# Redesigning a minibinder for a DUF4326 protein

The starting design is a 64-residue, three-helix minibinder that rests its first two helices against the target, a DUF4326 domain-containing protein.

Target: MKTRVVNLHVENYDIYIGRSRDGKDITNTRPTDKGWLGNPFTVKEYGRKGAIRKYKEVFYDKIEKDETFRYAVEQLKGKILGCFCKPKACHGDVIVEYLEE

Starting design: QRPQLTLEEAREILDGEMIDLFGPEGGTREEQIAAYREALELAKDNEVARQLIERILRELEAQQ

A model of the two together, with the target as the first chain:
Amino acid sequence: MKTRVVNLHVENYDIYIGRSRDGKDITNTRPTDKGWLGNPFTVKEYGRKGAIRKYKEVFYDKIEKDETFRYAVEQLKGKILGCFCKPKACHGDVIVEYLEE
Amino acid sequence: QRPQLTLEEAREILDGEMIDLFGPEGGTREEQIAAYREALELAKDNEVARQLIERILRELEAQQ
């Protein structure tokens, strides 16, 4: 089963990939925390493409340097990732690209 | 079928998505209304989230 991103208001999903309620994101969390895959770069500030591009940089840097994060991300292969973004592009597309390469 | 969310779970997700869209400061009132209207239209079989979104929209639209 391919990993994919869905709008969590439309489809069932396995795991939430946005930021936590208290504003945590990929840069300040561990995989056991809510928000551990969240994008710190907002569409409002960076535009949709810019937010995704900046997330890709941080995501791949963390994949490369943090074995615990990399292992946790790899456990998501084949799962349905839930966010608010779809059908628009978002940071979830970066995660799917990594897992399905 | 999709598990029903508790009210607290739905609120946590919706708060997180506003932070995702607009950052910790949040969006303007109009930006939040637009985002919540989109979420409401997309909701399917998520009665708890729908009811919460409708309440939030009512409060935002009633602005004082």

Helix 1 supplies most contacts, including salt bridges to target Arg21 and Lys34, while helix 2 reaches target His9, Val10 and Lys44. All structures, gains, losses and neutral effects here are computed, not measured.

Each step alters the working design, the best binder so far, and changes carry forward only where stated.

## Step 1: Arg11 to Met

Problem: Binder Arg11 lies near target Arg21, another positive charge. Does uncharged Met help?

Solution: The modelled interface deteriorates, and no reliable pose emerges. Removing apparent repulsion ought to help, so the contacts leave this unexplained.

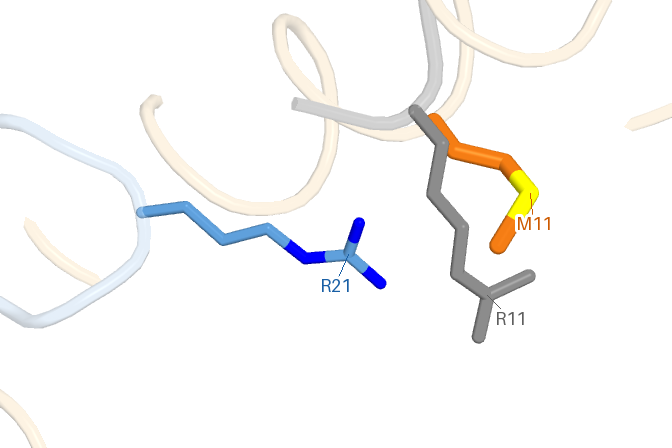
Arg11 to Met beside target Arg21, with the old side chain gray, the new orange and target residues blue. Only one of the repeated predictions is pictured each time, with dashes for its possible hydrogen bonds; the text follows the consensus of the predictions, so the two can differ.

## Step 2: Pro3 to Arg, Ile19 to Leu

Problem: Binder Pro3 grazes target Asn12, and Ile19 packs against target Arg19 and Arg21. What do Arg and Leu do?

Solution: Together they are predicted to destabilize the complex. The binder's placement becomes uncertain, and neither change can be blamed alone.

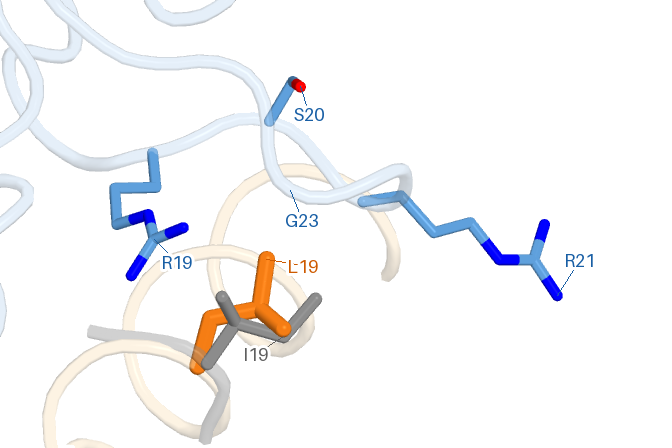
Ile19 to Leu, overlaid on the earlier pose, near target Arg19 and Arg21.

## Step 3: Glu12 to Asp, Glu31 to Arg

Problem: These glutamates form salt bridges with target Lys34 and Lys44, respectively. Can one shorten and the other reverse its charge?

Solution: The pair is computed to be unfavorable. No clear pose results; Asp may fall short, and Arg may repel target Lys44.

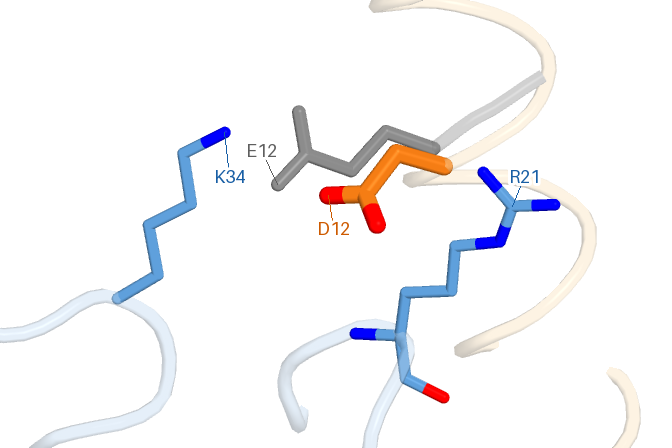
Glu12 to Asp with target Arg21 and Lys34.

## Step 4: Glu12 to Tyr, Leu42 to Tyr

Problem: Binder Glu12 pairs with target Lys34, while Leu42 rests on target Val10. How do two aromatic rings fare?

Solution: The modelled interface deteriorates, leaving the pose unresolved. Lost charge pairing or added bulk could be responsible.

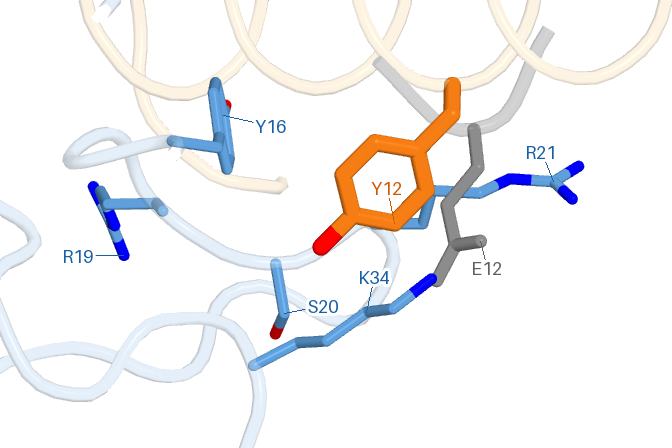
Glu12 to Tyr near target Tyr16, Arg21 and Lys34.

## Step 5: Phe22 to Tyr, Leu42 to Tyr

Problem: Binder Phe22 skims target Thr42 and Lys44. What if it gains a hydroxyl while Leu42, against target Val10, becomes Tyr?

Solution: This is predicted to destabilize the complex, with no dependable placement. Tyr42 is common to both setbacks, making it a suspect, though an unproven one.

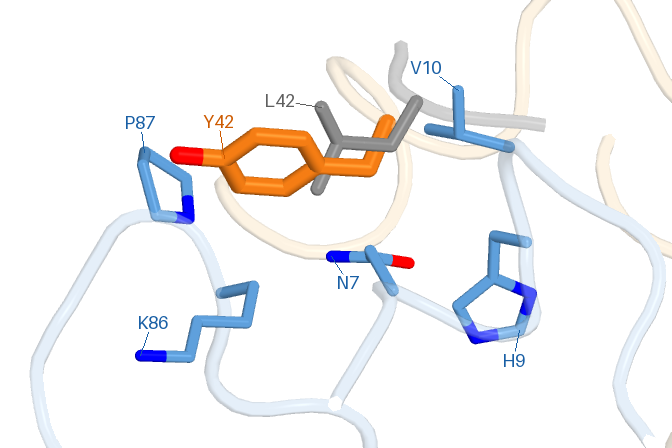
Leu42 to Tyr among target Asn7, Val10 and Pro87.

## Step 6: Glu17 to Met, Asp20 to Glu

Problem: In helix 1, Glu17 lies against target Phe84, and Asp20 hydrogen-bonds to the backbone of target Arg19. What follows from a nonpolar Met and a longer acid?

Solution: The modelled interface improves, and both changes are kept. Met17 covers target Phe84, while Glu20 contacts target Arg19, Asn39 and Phe84 and hydrogen-bonds to target His91. The binder's backbone bonds to that of target Val43 through Glu20 and Leu21, and to that of target Lys44 through Leu21, although Leu42 loosens from target Val10. Met probably suits the aromatic ring better than a carboxylate does, and Glu may supply useful reach.

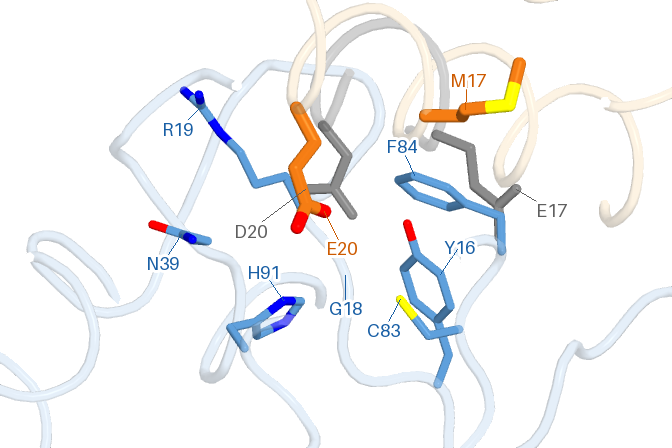
Glu17 to Met and Asp20 to Glu with target Arg19, Asn39, Phe84 and His91.

## Step 7: Leu42 to His

Problem: Leu42, in helix 2, now only brushes target Asn7, His9, Val10, Lys86 and Pro87. Does His suit this patch?

Solution: The change is predicted to stabilize the complex greatly and joins the working design. His42 settles against target Asn7 and Pro87. A compact polar ring plausibly fits this partly polar site better than Leu or the larger Tyr.

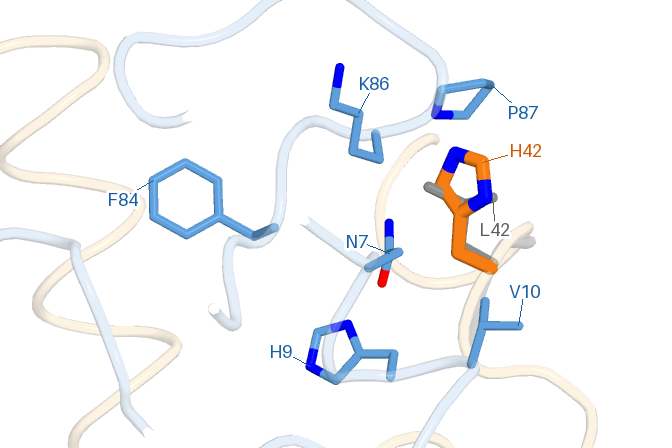
Leu42 to His near target Asn7, His9 and Pro87.

## Step 8: Leu5 to Met, Leu21 to Ser, Glu31 to Ala

Problem: Binder Leu5 touches target Tyr13, Leu21 rests on target Val43 beside its backbone bonds, and Glu31 pairs with target Lys44. What does replacing all three do?

Solution: The modelled interface deteriorates sharply, and the binder finds no convincing position. Ser and Ala probably give up nonpolar packing and a salt bridge.

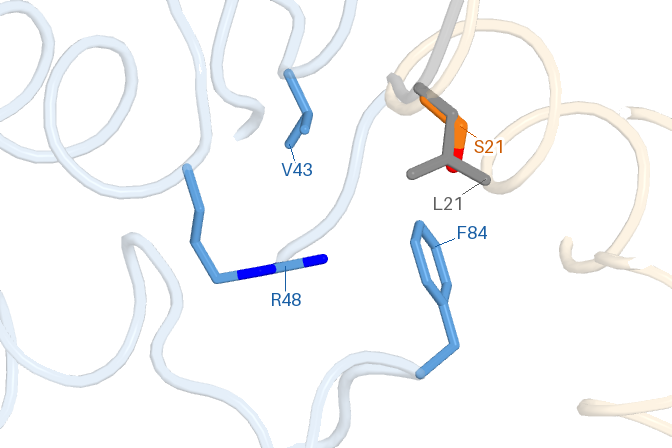
Leu21 to Ser with target Val43, Arg48 and Phe84.

## Step 9: Ile19 to Leu, Gln51 to Lys

Problem: Binder Ile19 contacts target Arg19, Arg21 and Gly23; Gln51, in helix 3, has no lasting target partner. How do Leu and Lys compare?

Solution: They are computed to be favorable, and both carry forward. Leu19 retains only target Arg19, and Lys51 stays unengaged. Binder Glu20 gains target Gly18 but loses its bond to target His91, while Leu21 reaches target Phe84. Different branching may let helix 1 resettle; given step 2, any benefit seems to depend on the surrounding sequence.

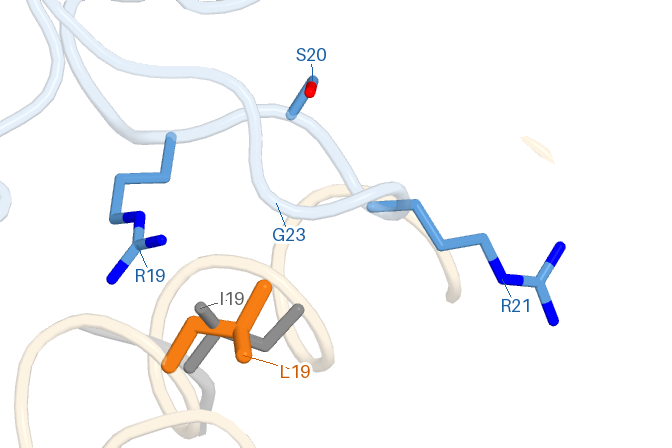
Ile19 to Leu beside target Arg19, Arg21 and Gly23.

## Step 10: Pro3 to Arg, Leu57 to Ile

Problem: Binder Pro3 hardly meets target Asn12, and Leu57, in helix 3, makes no persistent target contact. Do Arg and Ile matter?

Solution: The modelled interface is essentially as good as before, so the working design stands. Binder Arg3 and Gln1 form backbone hydrogen bonds to target Asn12, perhaps too exposed to add much.

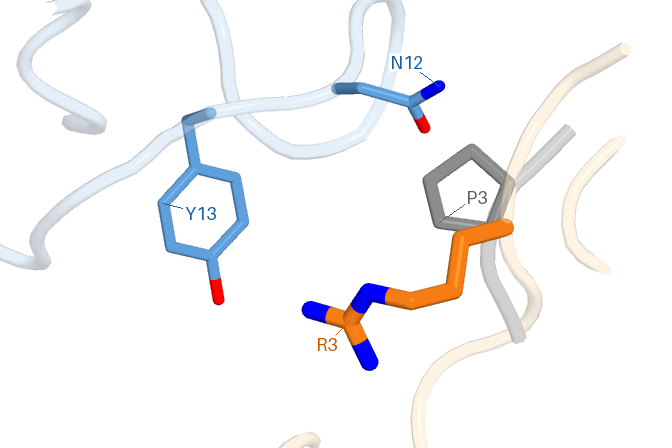
Pro3 to Arg with target Asn12 and Tyr13.

## Step 11: Leu19 to Phe, Glu31 to Asp, Glu38 to Tyr

Problem: Binder Leu19 leans on target Arg19, while Glu31 and Glu38 pair with target Lys44 and Lys88. What do two rings and a shorter acid bring?

Solution: The set is computed to be strongly unfavorable. Phe19 spreads across target Arg19, Arg21, Asp22 and Gly23, and Tyr38 bonds to the target backbone at Cys85 and Lys86. However, both salt bridges vanish, as does binder Glu20's hydrogen bond to target Arg19. These losses likely outweigh the added contacts.

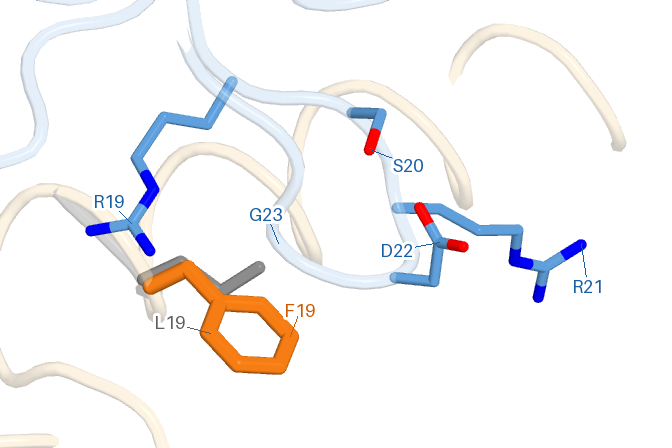
Leu19 to Phe along target Arg19 through Gly23.

## Step 12: Arg11 to Lys, Leu14 to Phe, Asn46 to Ser

Problem: Binder Arg11 lies against target Arg21, while Leu14 and Asn46 graze target His9. How does this trio of changes fare?

Solution: It is predicted to destabilize the complex. Phe14 engages target His9, but Lys11 largely withdraws, Ser46 holds no contact, and binder Leu21 leaves target Phe84. With step 1, this suggests that Arg11 is useful despite its charge.

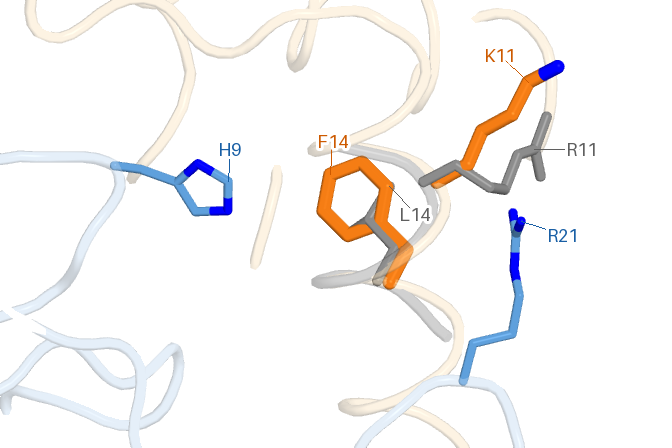
Arg11 to Lys and Leu14 to Phe with target His9 and Arg21.

## Step 13: Gly16 to Glu, Asn46 to Leu, Ala49 to Leu

Problem: Binder Gly16 lightly touches target Tyr16, Arg19 and Phe84; Asn46 and Ala49 skim target His9. Is there room for the replacements?

Solution: The modelled interface deteriorates severely, with no trustworthy pose. One possibility is that a side chain at position 16 pushes helix 1 off the target.

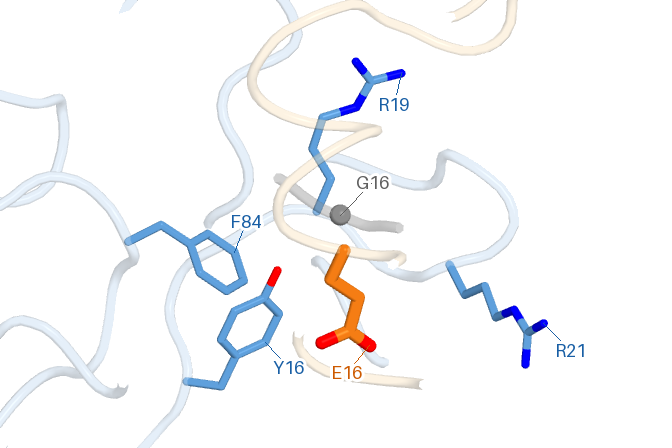
Gly16 to Glu among target Tyr16, Arg19 and Phe84.

## Step 14: Leu5 to Phe, Glu20 to Lys

Problem: Binder Leu5 now just brushes target Tyr13, while Glu20 bonds to the target backbone at Arg19, Asn39 and Val43. What do a ring and a charge reversal do?

Solution: They are predicted to destabilize the complex greatly, and placement becomes unreliable. Lys is the likelier cause, since its side chain cannot accept hydrogen bonds from backbone amides.

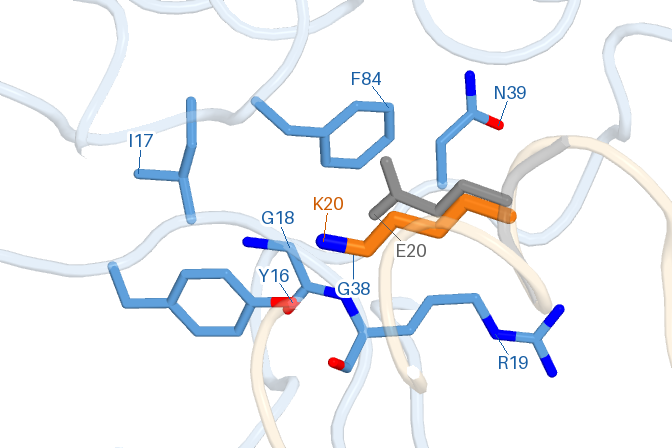
Glu20 to Lys, overlaid on the earlier pose, near target Gly18, Arg19 and Asn39.

## Step 15: Met17 to His, Glu31 to Asp

Problem: Binder Met17 covers target Phe84, and Glu31 pairs with target Lys44. Can His and Asp fill these roles?

Solution: The pair is computed to be highly unfavorable. His17 still meets target Phe84, but binder Leu21 no longer does, and Asp31 scarcely reaches target Lys44. As in step 11, Asp appears too short, though the polarity of His may also cost.

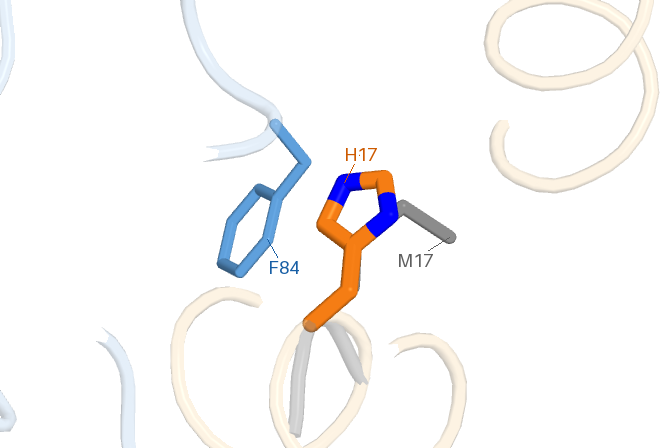
Met17 to His beside target Phe84.

## Step 16: Pro3 to Arg, Asn46 to Gln, Val48 to Thr

Problem: In the binder's loops, Pro3 grazes target Asn12, and Asn46 skims target Leu8 and His9. Val48, in helix 3, lacks a regular target partner. What happens when all three change?

Solution: The modelled interface improves, and all are kept. Gln46 rests on target His9, binder Arg3 and Gln1 make backbone bonds to target Asn12, and binder Arg2 and His42 gain target Val10. Since Arg3 brings no net gain in step 10, the longer reach of Gln is a plausible contributor.

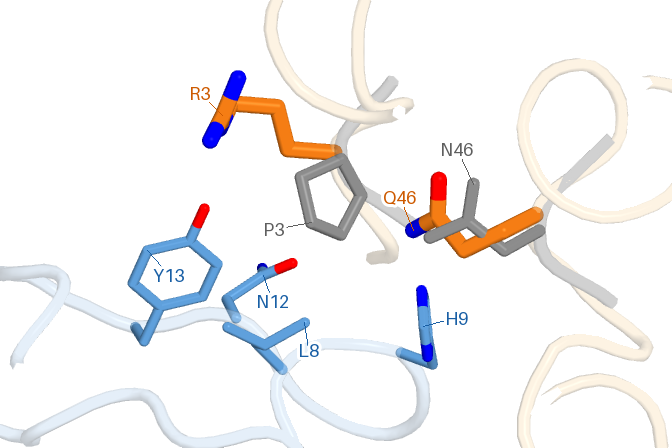
Pro3 to Arg and Asn46 to Gln with target His9 and Asn12.

## Step 17: Arg2 to Trp, Gly26 to Asp

Problem: Binder Arg2 contacts target Val10 and bonds to its backbone; loop residue Gly26 brushes target Lys44. How do Trp and Asp fare?

Solution: They are computed to be unfavorable. Trp2 keeps the packing without the hydrogen bond, and Asp26 finds no stable partner. Losing that bond, or glycine's flexibility, may explain it.

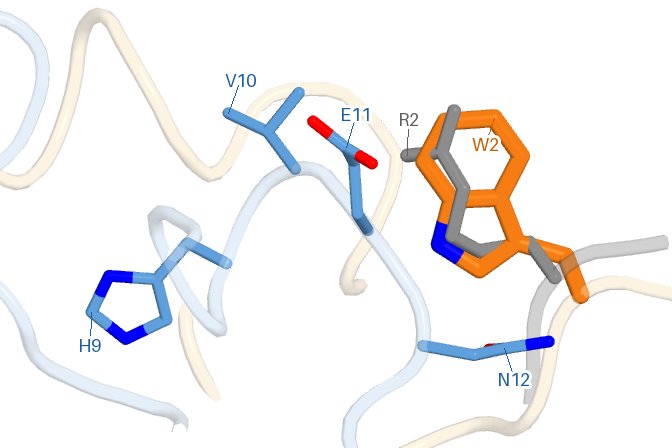
Arg2 to Trp beside target His9 through Asn12.

## Step 18: Glu20 to Pro, Leu21 to His

Problem: Both binder residues touch target Phe84 and bond to the backbone of target Val43. What do Pro and His do here?

Solution: The modelled interface deteriorates drastically, and no credible pose remains. Pro removes the carboxylate and may distort the helix, while His probably suits the nonpolar patch poorly.

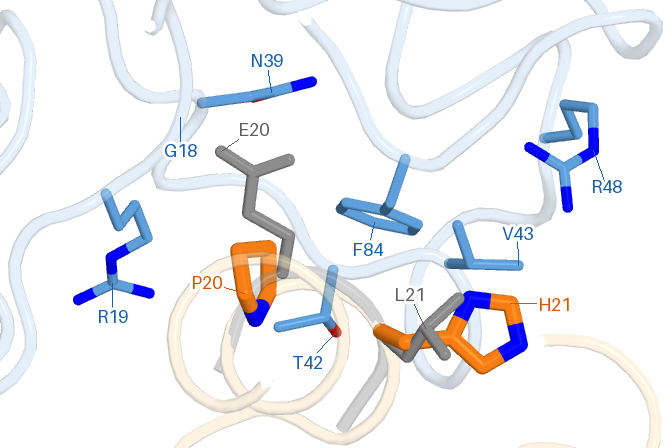
Glu20 to Pro and Leu21 to His, overlaid on the earlier pose, near target Arg19, Val43 and Phe84.

## What this target wants

The best design comes from step 16 and is computed to be far more favorable than the start, with a confidently predicted interface.

Final design: QRRQLTLEEAREILDGMMLELFGPEGGTREEQIAAYREALEHAKDQETARKLIERILRELEAQQ

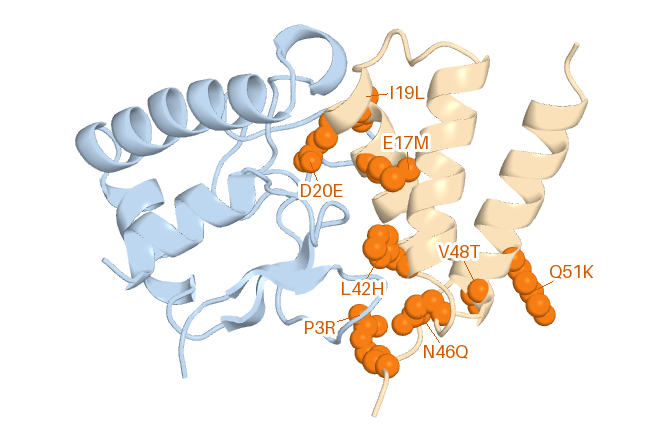
The final complex, with the target pale blue, the binder pale orange and changed side chains as orange spheres.

The predictions favor a helix 1 in which Glu20 reaches the target backbone, flanked by nonpolar Met17, Leu19 and Leu21 against target Phe84, Arg19 and Val43. In helix 2 they favor long acids at 31 and 38, facing target Lys44 and Lys88, and a compact polar ring at 42, the only gain traced to a single change. Binder Arg2 and Gln46 add long polar side chains beside target Val10 and His9.

The predictions disfavor replacing binder Arg11. On evidence from combined changes, they also argue against enlarging Gly16, shortening Glu31, putting Tyr at 42, putting Lys or Pro at 20, and making 17 or 21 polar. Extra packing appears a poor trade for established salt bridges and hydrogen bonds.